# A helical minibinder meets TonB

The target was TonB from Mucilaginibacter, or possibly one domain of it: MKRILSAAMFIMGALATKAQTTDTTKAKDPVFTSVEQVPVFPGGLQKLAILIHENFKYPKGDTIEGRVYVVFVVEKDGSLSDLKIAKSLSKATDTEALRLIKMTSPWQPGMRGGQPVRVQYALPINFKRSH

The starting design was this 94-residue minibinder: SEEALRRLLRRIRRTARERFRNNPEMREAYREIEEILDEDEDDEAALERTLERLYALIQRRFSEAIERGDEEAIDLAAGAQSYMQEEYLSILLA

The two are predicted to dock like this:
């Protein structure tokens, strides 16, 4: 049975239940969701939290509040790819969430068996107004 | 500060007990959270490492829930991850 990482990229909603990752003849390295060492933003959680906070821009004229879920792949070299919105709030908030995640590149890659591997990572971006 | 981090970790343990201990879907997550929180912490750096481990656990569960399309688990994990991000940021900015 083959894992179809590309299929998760094709049909995000339809593949939520059965996406697998395995090295296959489709020429893509597998993407893992569970690894011994997870990807790490350089400087850890502290630096990531500060970067997002300092660069966060609430969409002008938008009062909607909630969370946007962004899913992406941390590549073996730490670059980010396959950014997708897994849960949308509004077009403006989704655009800002993607912008923020792109700014965090690069990361330290995840490790499995002592080697860097492609890892799926998900982040919620919280849109909450402080008046 | 060390005391603020201790209070955050105590709140995380209490929240995990209230929401996850008796939830069959979250039983394994609850055990993993308790194992991480049972570690002896001597200083602020150790407390920060504990918080990092909890974050990694929750992020892994969030990713896994998305992979299998479990909407309830997705929302629970995202909420937990957001909570930790917001509370830790509040401590860092204080």
């Amino acid at each position: 049975m083959k894992r179809i990482l590309s299929a998760a990229m094709f049909i995000m909603g339809a593949l939520a239940t059965k996406a697998q990752t395995t090295d296959t003849t489709k020429a893509k390295d597998p993407v893992f969701t569970s690894v011994e060492q997870v990807p790490v933003f350089p400087g850890g959680l502290q630096k990531l939290a500060i970067l997002i906070h300092e660069n966060f821009k609430y969409p002008k004229g938008d009062t909607i509040e909630g969370r946007v879920y962004v899913v992406f792949v941390v590549e073996k070299d730490g670059s980010l790819s396959d950014l997708k919105i897994a849960k949308s709030l509004s077009k403006a908030t989704d655009t800002e969430a993607l912008r923020l995640i792109k700014m965090t590149s690069p990361w330290q890659p995840g490790m499995r068996g002592g080697q860097p591997v492609r890892v799926q990572y998900a982040l919620p971006i919280n849109f909450k107004r402080s008046h | 500060s060390e005391e603020a981090l201790r209070r955050l970790l105590r709140r995380i343990r209490r929240t995990a007990r209230e929401r996850f201990r008796n939830n069959p879907e979250m039983r394994e997550a609850y055990r993993e959270i308790e194992e991480i929180l049972d570690e002896d912490e001597d200083d602020e750096a150790a407390l920060e490492r504990t918080l990092e481990r909890l974050y990694a656990l929750i992020q892994r569960r969030f990713s896994e829930a998305i992979e299998r399309g479990d909407e309830e688990a997705i929302d629970l994990a995202a909420g937990a991850q957001s909570y930790m991000q917001e509370e830790y940021l509040s401590i860092l900015l204080a």

Let's begin with the site, which had two main parts. One was a target helix bearing L45, Q46, A49, I50 and H53. The other was a set of target strands presenting R67, Y69, K87 and the stretch from Q120 to N126, with loop residues T33 and S34 nearby. The binder laid its helices 3 and 4 across both. Its Y55, Y88, L89 and L92 rested on the target helix, while its F62 and D75 engaged the strands.

Every structure here was a prediction, and every verdict on binding came from scoring those modelled interfaces, not from measurement. Mutations below always refer to the binder. Each mutant was built on, and compared with, the best design up to that point, which we'll call the baseline.

## Along binder helix 3

The first mutant, Q59M+R60E, outperformed the starting design in silico. Binder Q59 had lain against target Y121, and methionine reached W107 and L123 as well. Next door, R60 had simply rested on target S34, whereas glutamate hydrogen-bonded to S34 and to the backbone of V35. A flexible, nonpolar side chain plausibly suited that aromatic and aliphatic patch better than an amide did, but the two mutations arrived together, so neither can claim the credit. Both went into the baseline.

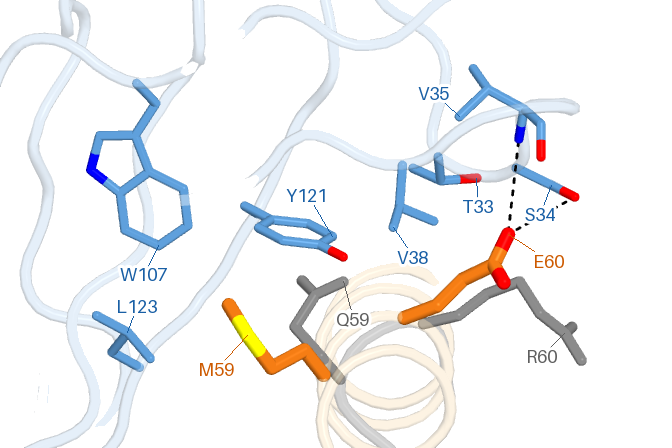
Q59M+R60E near target S34, V35, W107, Y121 and L123, with old side chains in gray, new ones in orange and target residues in blue. In every panel, a dashed line is a polar contact in that particular model; the description keeps to bonds found in a majority of the models.

E52D+I66V was predicted to diminish binding. Each mutation shortened a helix 3 side chain by one carbon. Aspartate kept the hydrogen bond that binder E52 had made to the backbone of target L45, but stopped packing against G44 and L45. Valine only grazed target V71, which I66 had reached. The lost reach may have mattered at either position, and the baseline stood.

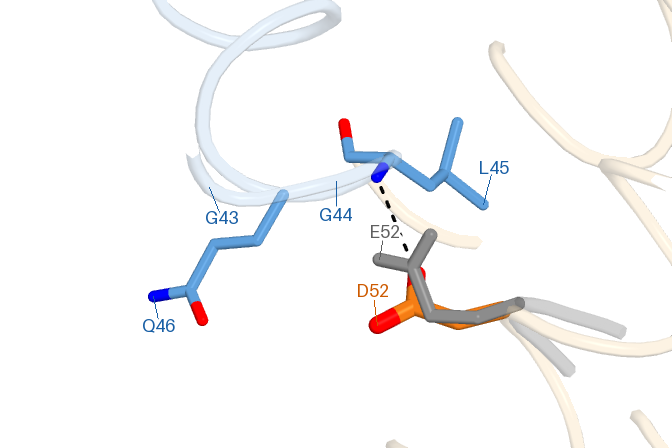
E52D beside target G43, G44, L45 and Q46.

Y55K+F62M underperformed by a wide margin in silico. In the baseline, binder Y55 had covered target L45 and L48, and F62 had nestled among target Y69, A122, L123 and P124. The mutant could not be placed reliably, so we have no new contacts to read. Presumably a charged lysine was a poor partner for leucines, or methionine could not replace a broad, flat ring, or both.

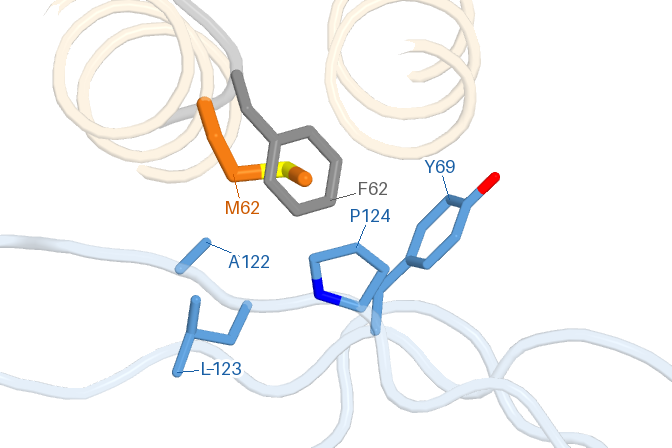
F62M overlaid on the baseline's pose, with target Y69, A122, L123 and P124.

## Around the target helix

E52Y+Y88M was computed to be strongly unfavorable. Both original residues had gathered around target L45: E52, from binder helix 3, hydrogen-bonded to its backbone, and Y88, from helix 4, lay against it and Q46. Again the binder's position was uncertain. Exchanging a carboxylate for a bulky ring while removing another ring nearby may have spoiled the fit at this end of the target helix.

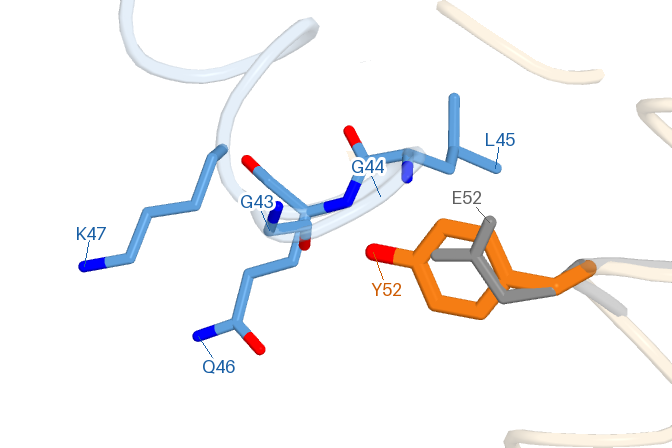
E52Y overlaid on the baseline's pose, near target G43 through K47.

Then came a single mutation, L89H, which was predicted to diminish binding sharply. Leucine, on binder helix 4, had sat against target A49, I50 and H53, and with histidine no dependable binding mode emerged. Here we can assign the effect to one position. A rigid, polar ring probably fitted badly against this largely nonpolar face.

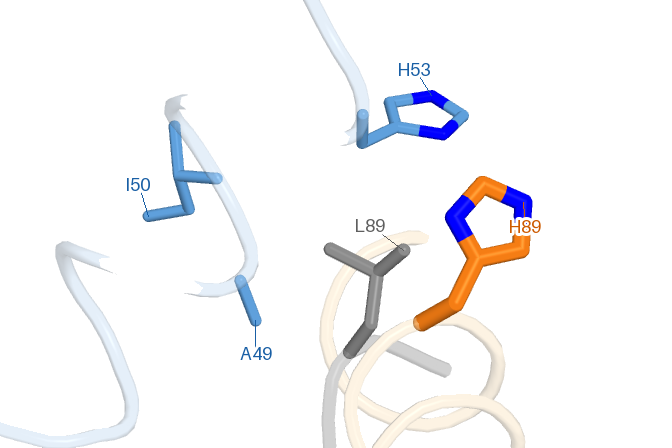
L89H with target A49, I50 and H53.

G79W+L89K also fell far short of the baseline in silico. Lysine still lay against target A49 and H53 but lost I50. At position 79, also on helix 4, tryptophan only brushed target R67, as glycine had, so its bulk bought little contact. Binder A78 and Q85 also came away from target P124 and A49, respectively. The result was consistent with position 89 disfavoring polar groups, though the tryptophan could have contributed.

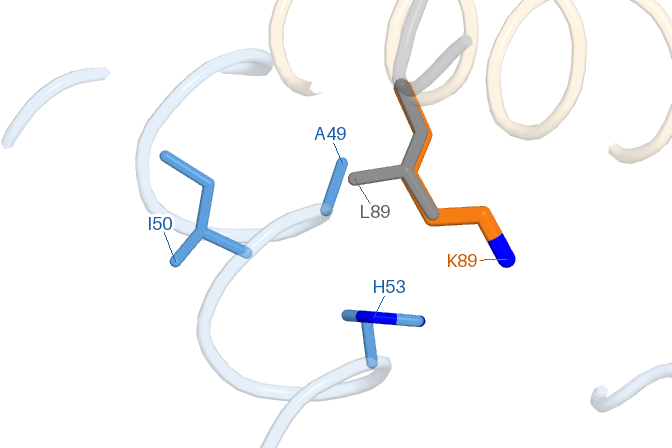
L89K with target A49, I50 and H53.

One helical turn away from position 89, Q85L was predicted to boost binding. Glutamine had packed against target L45 and A49, and leucine did the same. Notice that the partners stayed while the chemistry changed: a hydrocarbon side chain now faced a hydrocarbon surface, which likely spared the cost of burying an amide. Elsewhere, binder E67 gained contact with target Q120, and Y55 lost L48. Q85L joined the baseline.

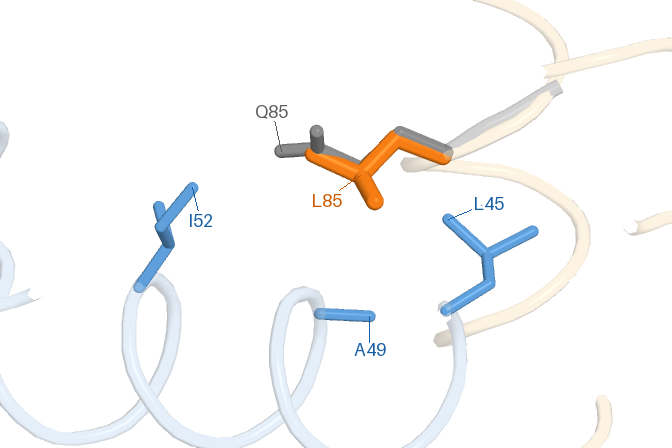
Q85L beside target L45, A49 and I52.

For F62I+L89E, the computed effect was strongly unfavorable. The mutant gave up the F62 ring that had spanned target Y69 and A122 through P124, and put a negative charge where leucine had met target A49 and H53. No trustworthy complex was obtained. Either change could have been responsible, since isoleucine has a very different shape from phenylalanine and a carboxylate is costly to bury.

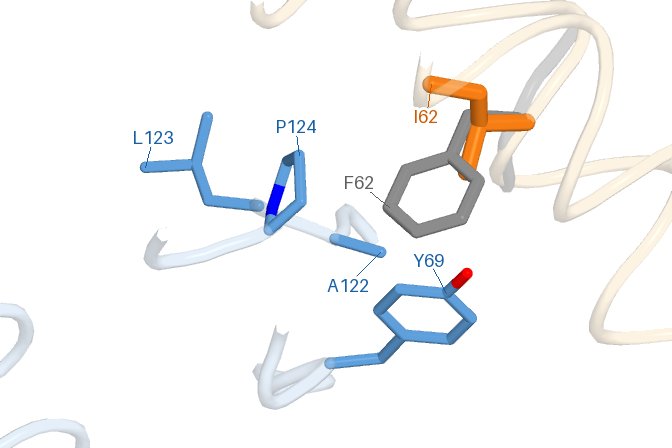
F62I overlaid on the baseline's pose, with target Y69, A122, L123 and P124.

L51M+L93Q underperformed badly in silico. Binder L51, on helix 3, had packed on target L45, which methionine scarcely reached. Near the end of helix 4, L93 had leaned on target H53, and glutamine hydrogen-bonded to it instead. Binder E67 also lost its contact with target Q120. A hydrogen bond in an exposed spot competes with water, so it may have been poor compensation for the packing of the leucines.

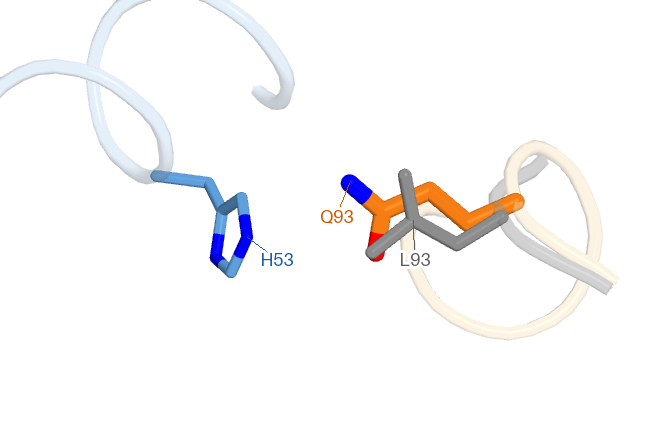
L93Q next to target H53.

A steep drop in binding was predicted for Y88M+L92P. Methionine kept tyrosine's partners, target L45 and Q46, and position 88 added a backbone hydrogen bond to Q46. But proline hardly touched Q46, whereas L92 had packed against both Q46 and I50. Binder L93 also moved from target H53 to Q46. Proline lacks the backbone NH that a helix needs, so it may have distorted the end of helix 4, although the lost aromatic ring remained a suspect too.

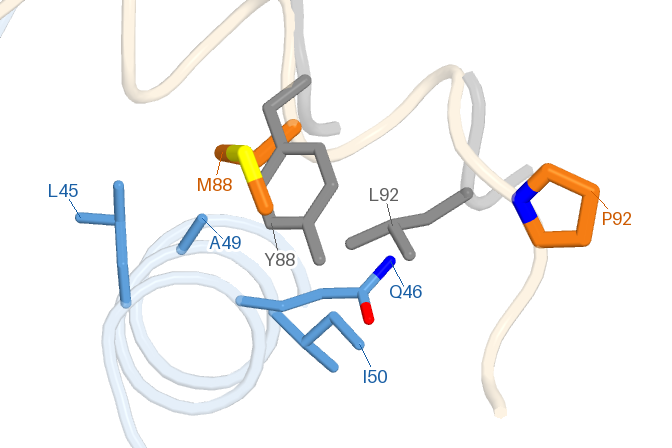
Y88M+L92P with target L45, Q46, A49 and I50.

I74A+L89A was computed to be favorable. Both mutations trimmed helix 4 side chains. A89 still met target A49 and H53, while A74 largely withdrew from target Y69, against which binder I66 now packed. Binder S63 switched its hydrogen bond from the backbone of target Q120 to that of A122, Y55 regained target L48, and E60 lost S34.

Why might alanine have been accepted at 89 when histidine, lysine and glutamate were not? It is small, nonpolar and well suited to a helix, so it perhaps let the surfaces settle together without burying a polar group. The benefit could also have come from I74A. Both mutations were carried forward.

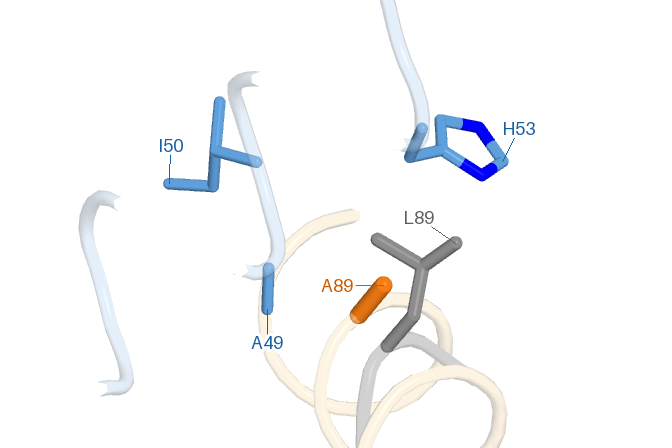
L89A facing target A49, I50 and H53.

E52Q+Y88F, a chemically conservative pair, greatly underperformed the new baseline in silico. Glutamine retained the hydrogen bond to the backbone of target L45, though its packing moved from L45 to G44. Phenylalanine still lay on L45 and Q46. Yet the binder as a whole shifted on the target. The charge at 52 or the hydroxyl at 88 may have helped to hold it in place, but the local contacts did not explain a loss this large.

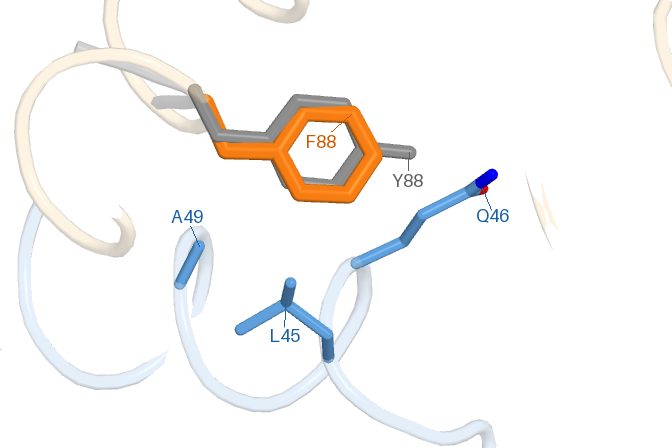
Y88F with target L45, Q46 and A49.

## The rim and the outer faces

R53Y was predicted to diminish binding severely. Neither arginine nor tyrosine at this helix 3 position made a steady contact with the target. Even so, the binder took up a different position, with its L8, R11 and I12 meeting L5 and M12 near the target's N-terminus. Binder L51 and Y55 lost target L45 and L48, and S63 lost its hydrogen bond to A122. The effect was presumably indirect, and the contacts did not reveal its cause.

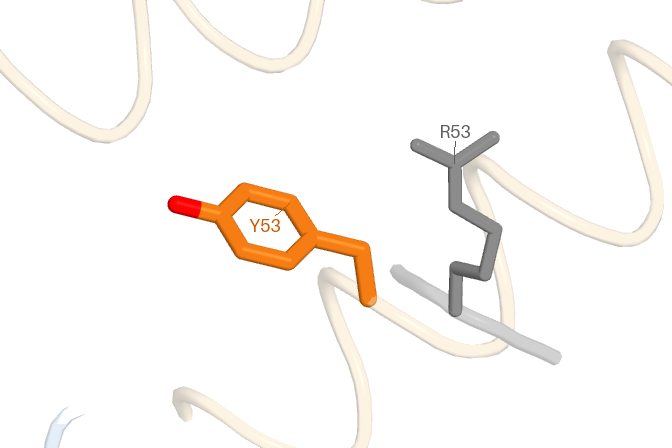
R53Y with the baseline binder overlaid on the mutant's pose and no target residue close enough to draw.

I36K+E86A was computed to be unfavorable. Position 36, on binder helix 2, had no lasting contact with the target before or after. E86, on helix 4, had packed against and hydrogen-bonded to target N126, and alanine did neither. Binder S82 gained a hydrogen bond to target R67, but binder R19 also came near that like charge, and L85 lost target L48. Losing the N126 interaction was a plausible cause, although lysine might have disturbed the binder's own fold.

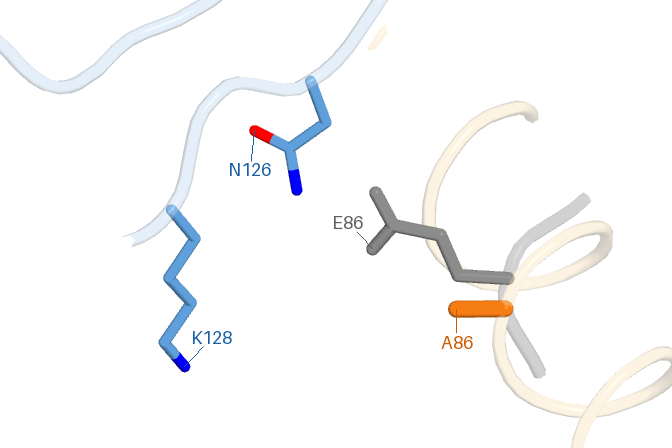
E86A near target N126 and K128.

E67N left predicted binding essentially unchanged. Like glutamate, asparagine at this helix 3 position rested on target T33 and hydrogen-bonded to Q120. A neutral polar group apparently served as well as a charged one, and the baseline kept E67.

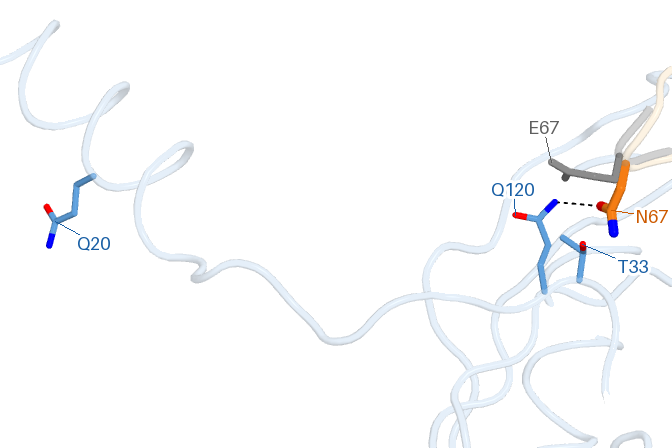
E67N with target Q20, T33 and Q120.

S90D performed about level with the baseline in silico. Serine, on helix 4, had made no consistent contact with the target, and aspartate only skimmed target H53. The position seemed too peripheral for the added charge to matter much, and the mutation was not kept.

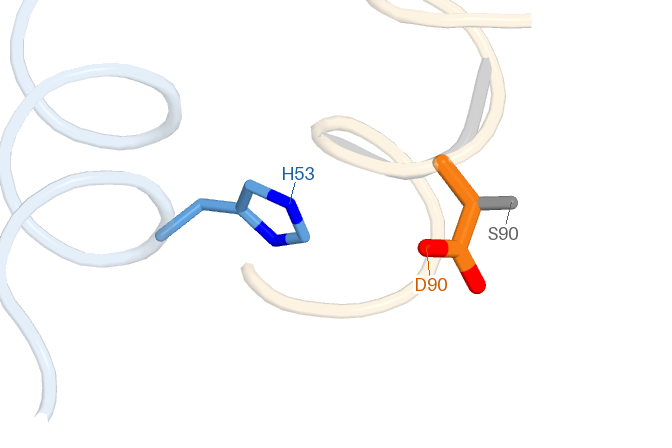
S90D near target H53.

## What this surface asked of a binder

The best design carried Q59M+R60E+I74A+Q85L+L89A. It far outperformed the starting design in silico, and its interface was modelled with confidence.

Its sequence was: SEEALRRLLRRIRRTARERFRNNPEMREAYREIEEILDEDEDDEAALERTLERLYALIMERFSEAIERGDEEAADLAAGAQSYMLEEYASILLA

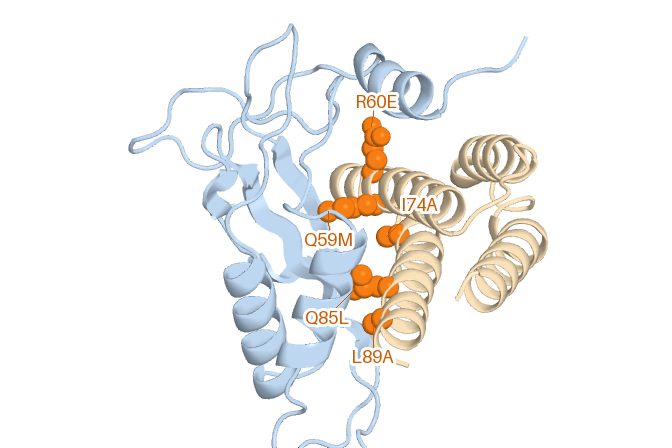
The final complex, with the target in pale blue, the binder in pale orange and side chains that differ from the start as orange spheres.

So what did the predictions favor? Along the target helix, they favored nonpolar cover. The clearest case was leucine at binder position 85, which finished against target L48, A49 and I52. Position 89 accepted leucine or alanine opposite target A49 and H53. Around these, binder L51, Y55, Y88, L92 and L93 completed the packing, and E52 hydrogen-bonded to the backbone of target L45.

On the strands, the favored design had methionine at binder position 59 against target W107, Y121 and L123, and an aromatic ring at 62 between target Y69 and P124. Polar residues supplied the rest: binder S63 bonded to the backbone of target A122, E86 to N126, and D75 to Y69 and K87, the last through a salt bridge. D75 and S63 were never varied, and most other positions changed only in pairs, so their individual importance remained an inference. There was some freedom at binder positions 67 and 90.

The predictions argued against large polar or charged side chains at 89, proline at 92, and replacing the aromatics at 55, 62 and 88 or the glutamates at 52 and 86. They also favored keeping R53, a reminder that a binder residue with no steady contact can still shape the modelled complex.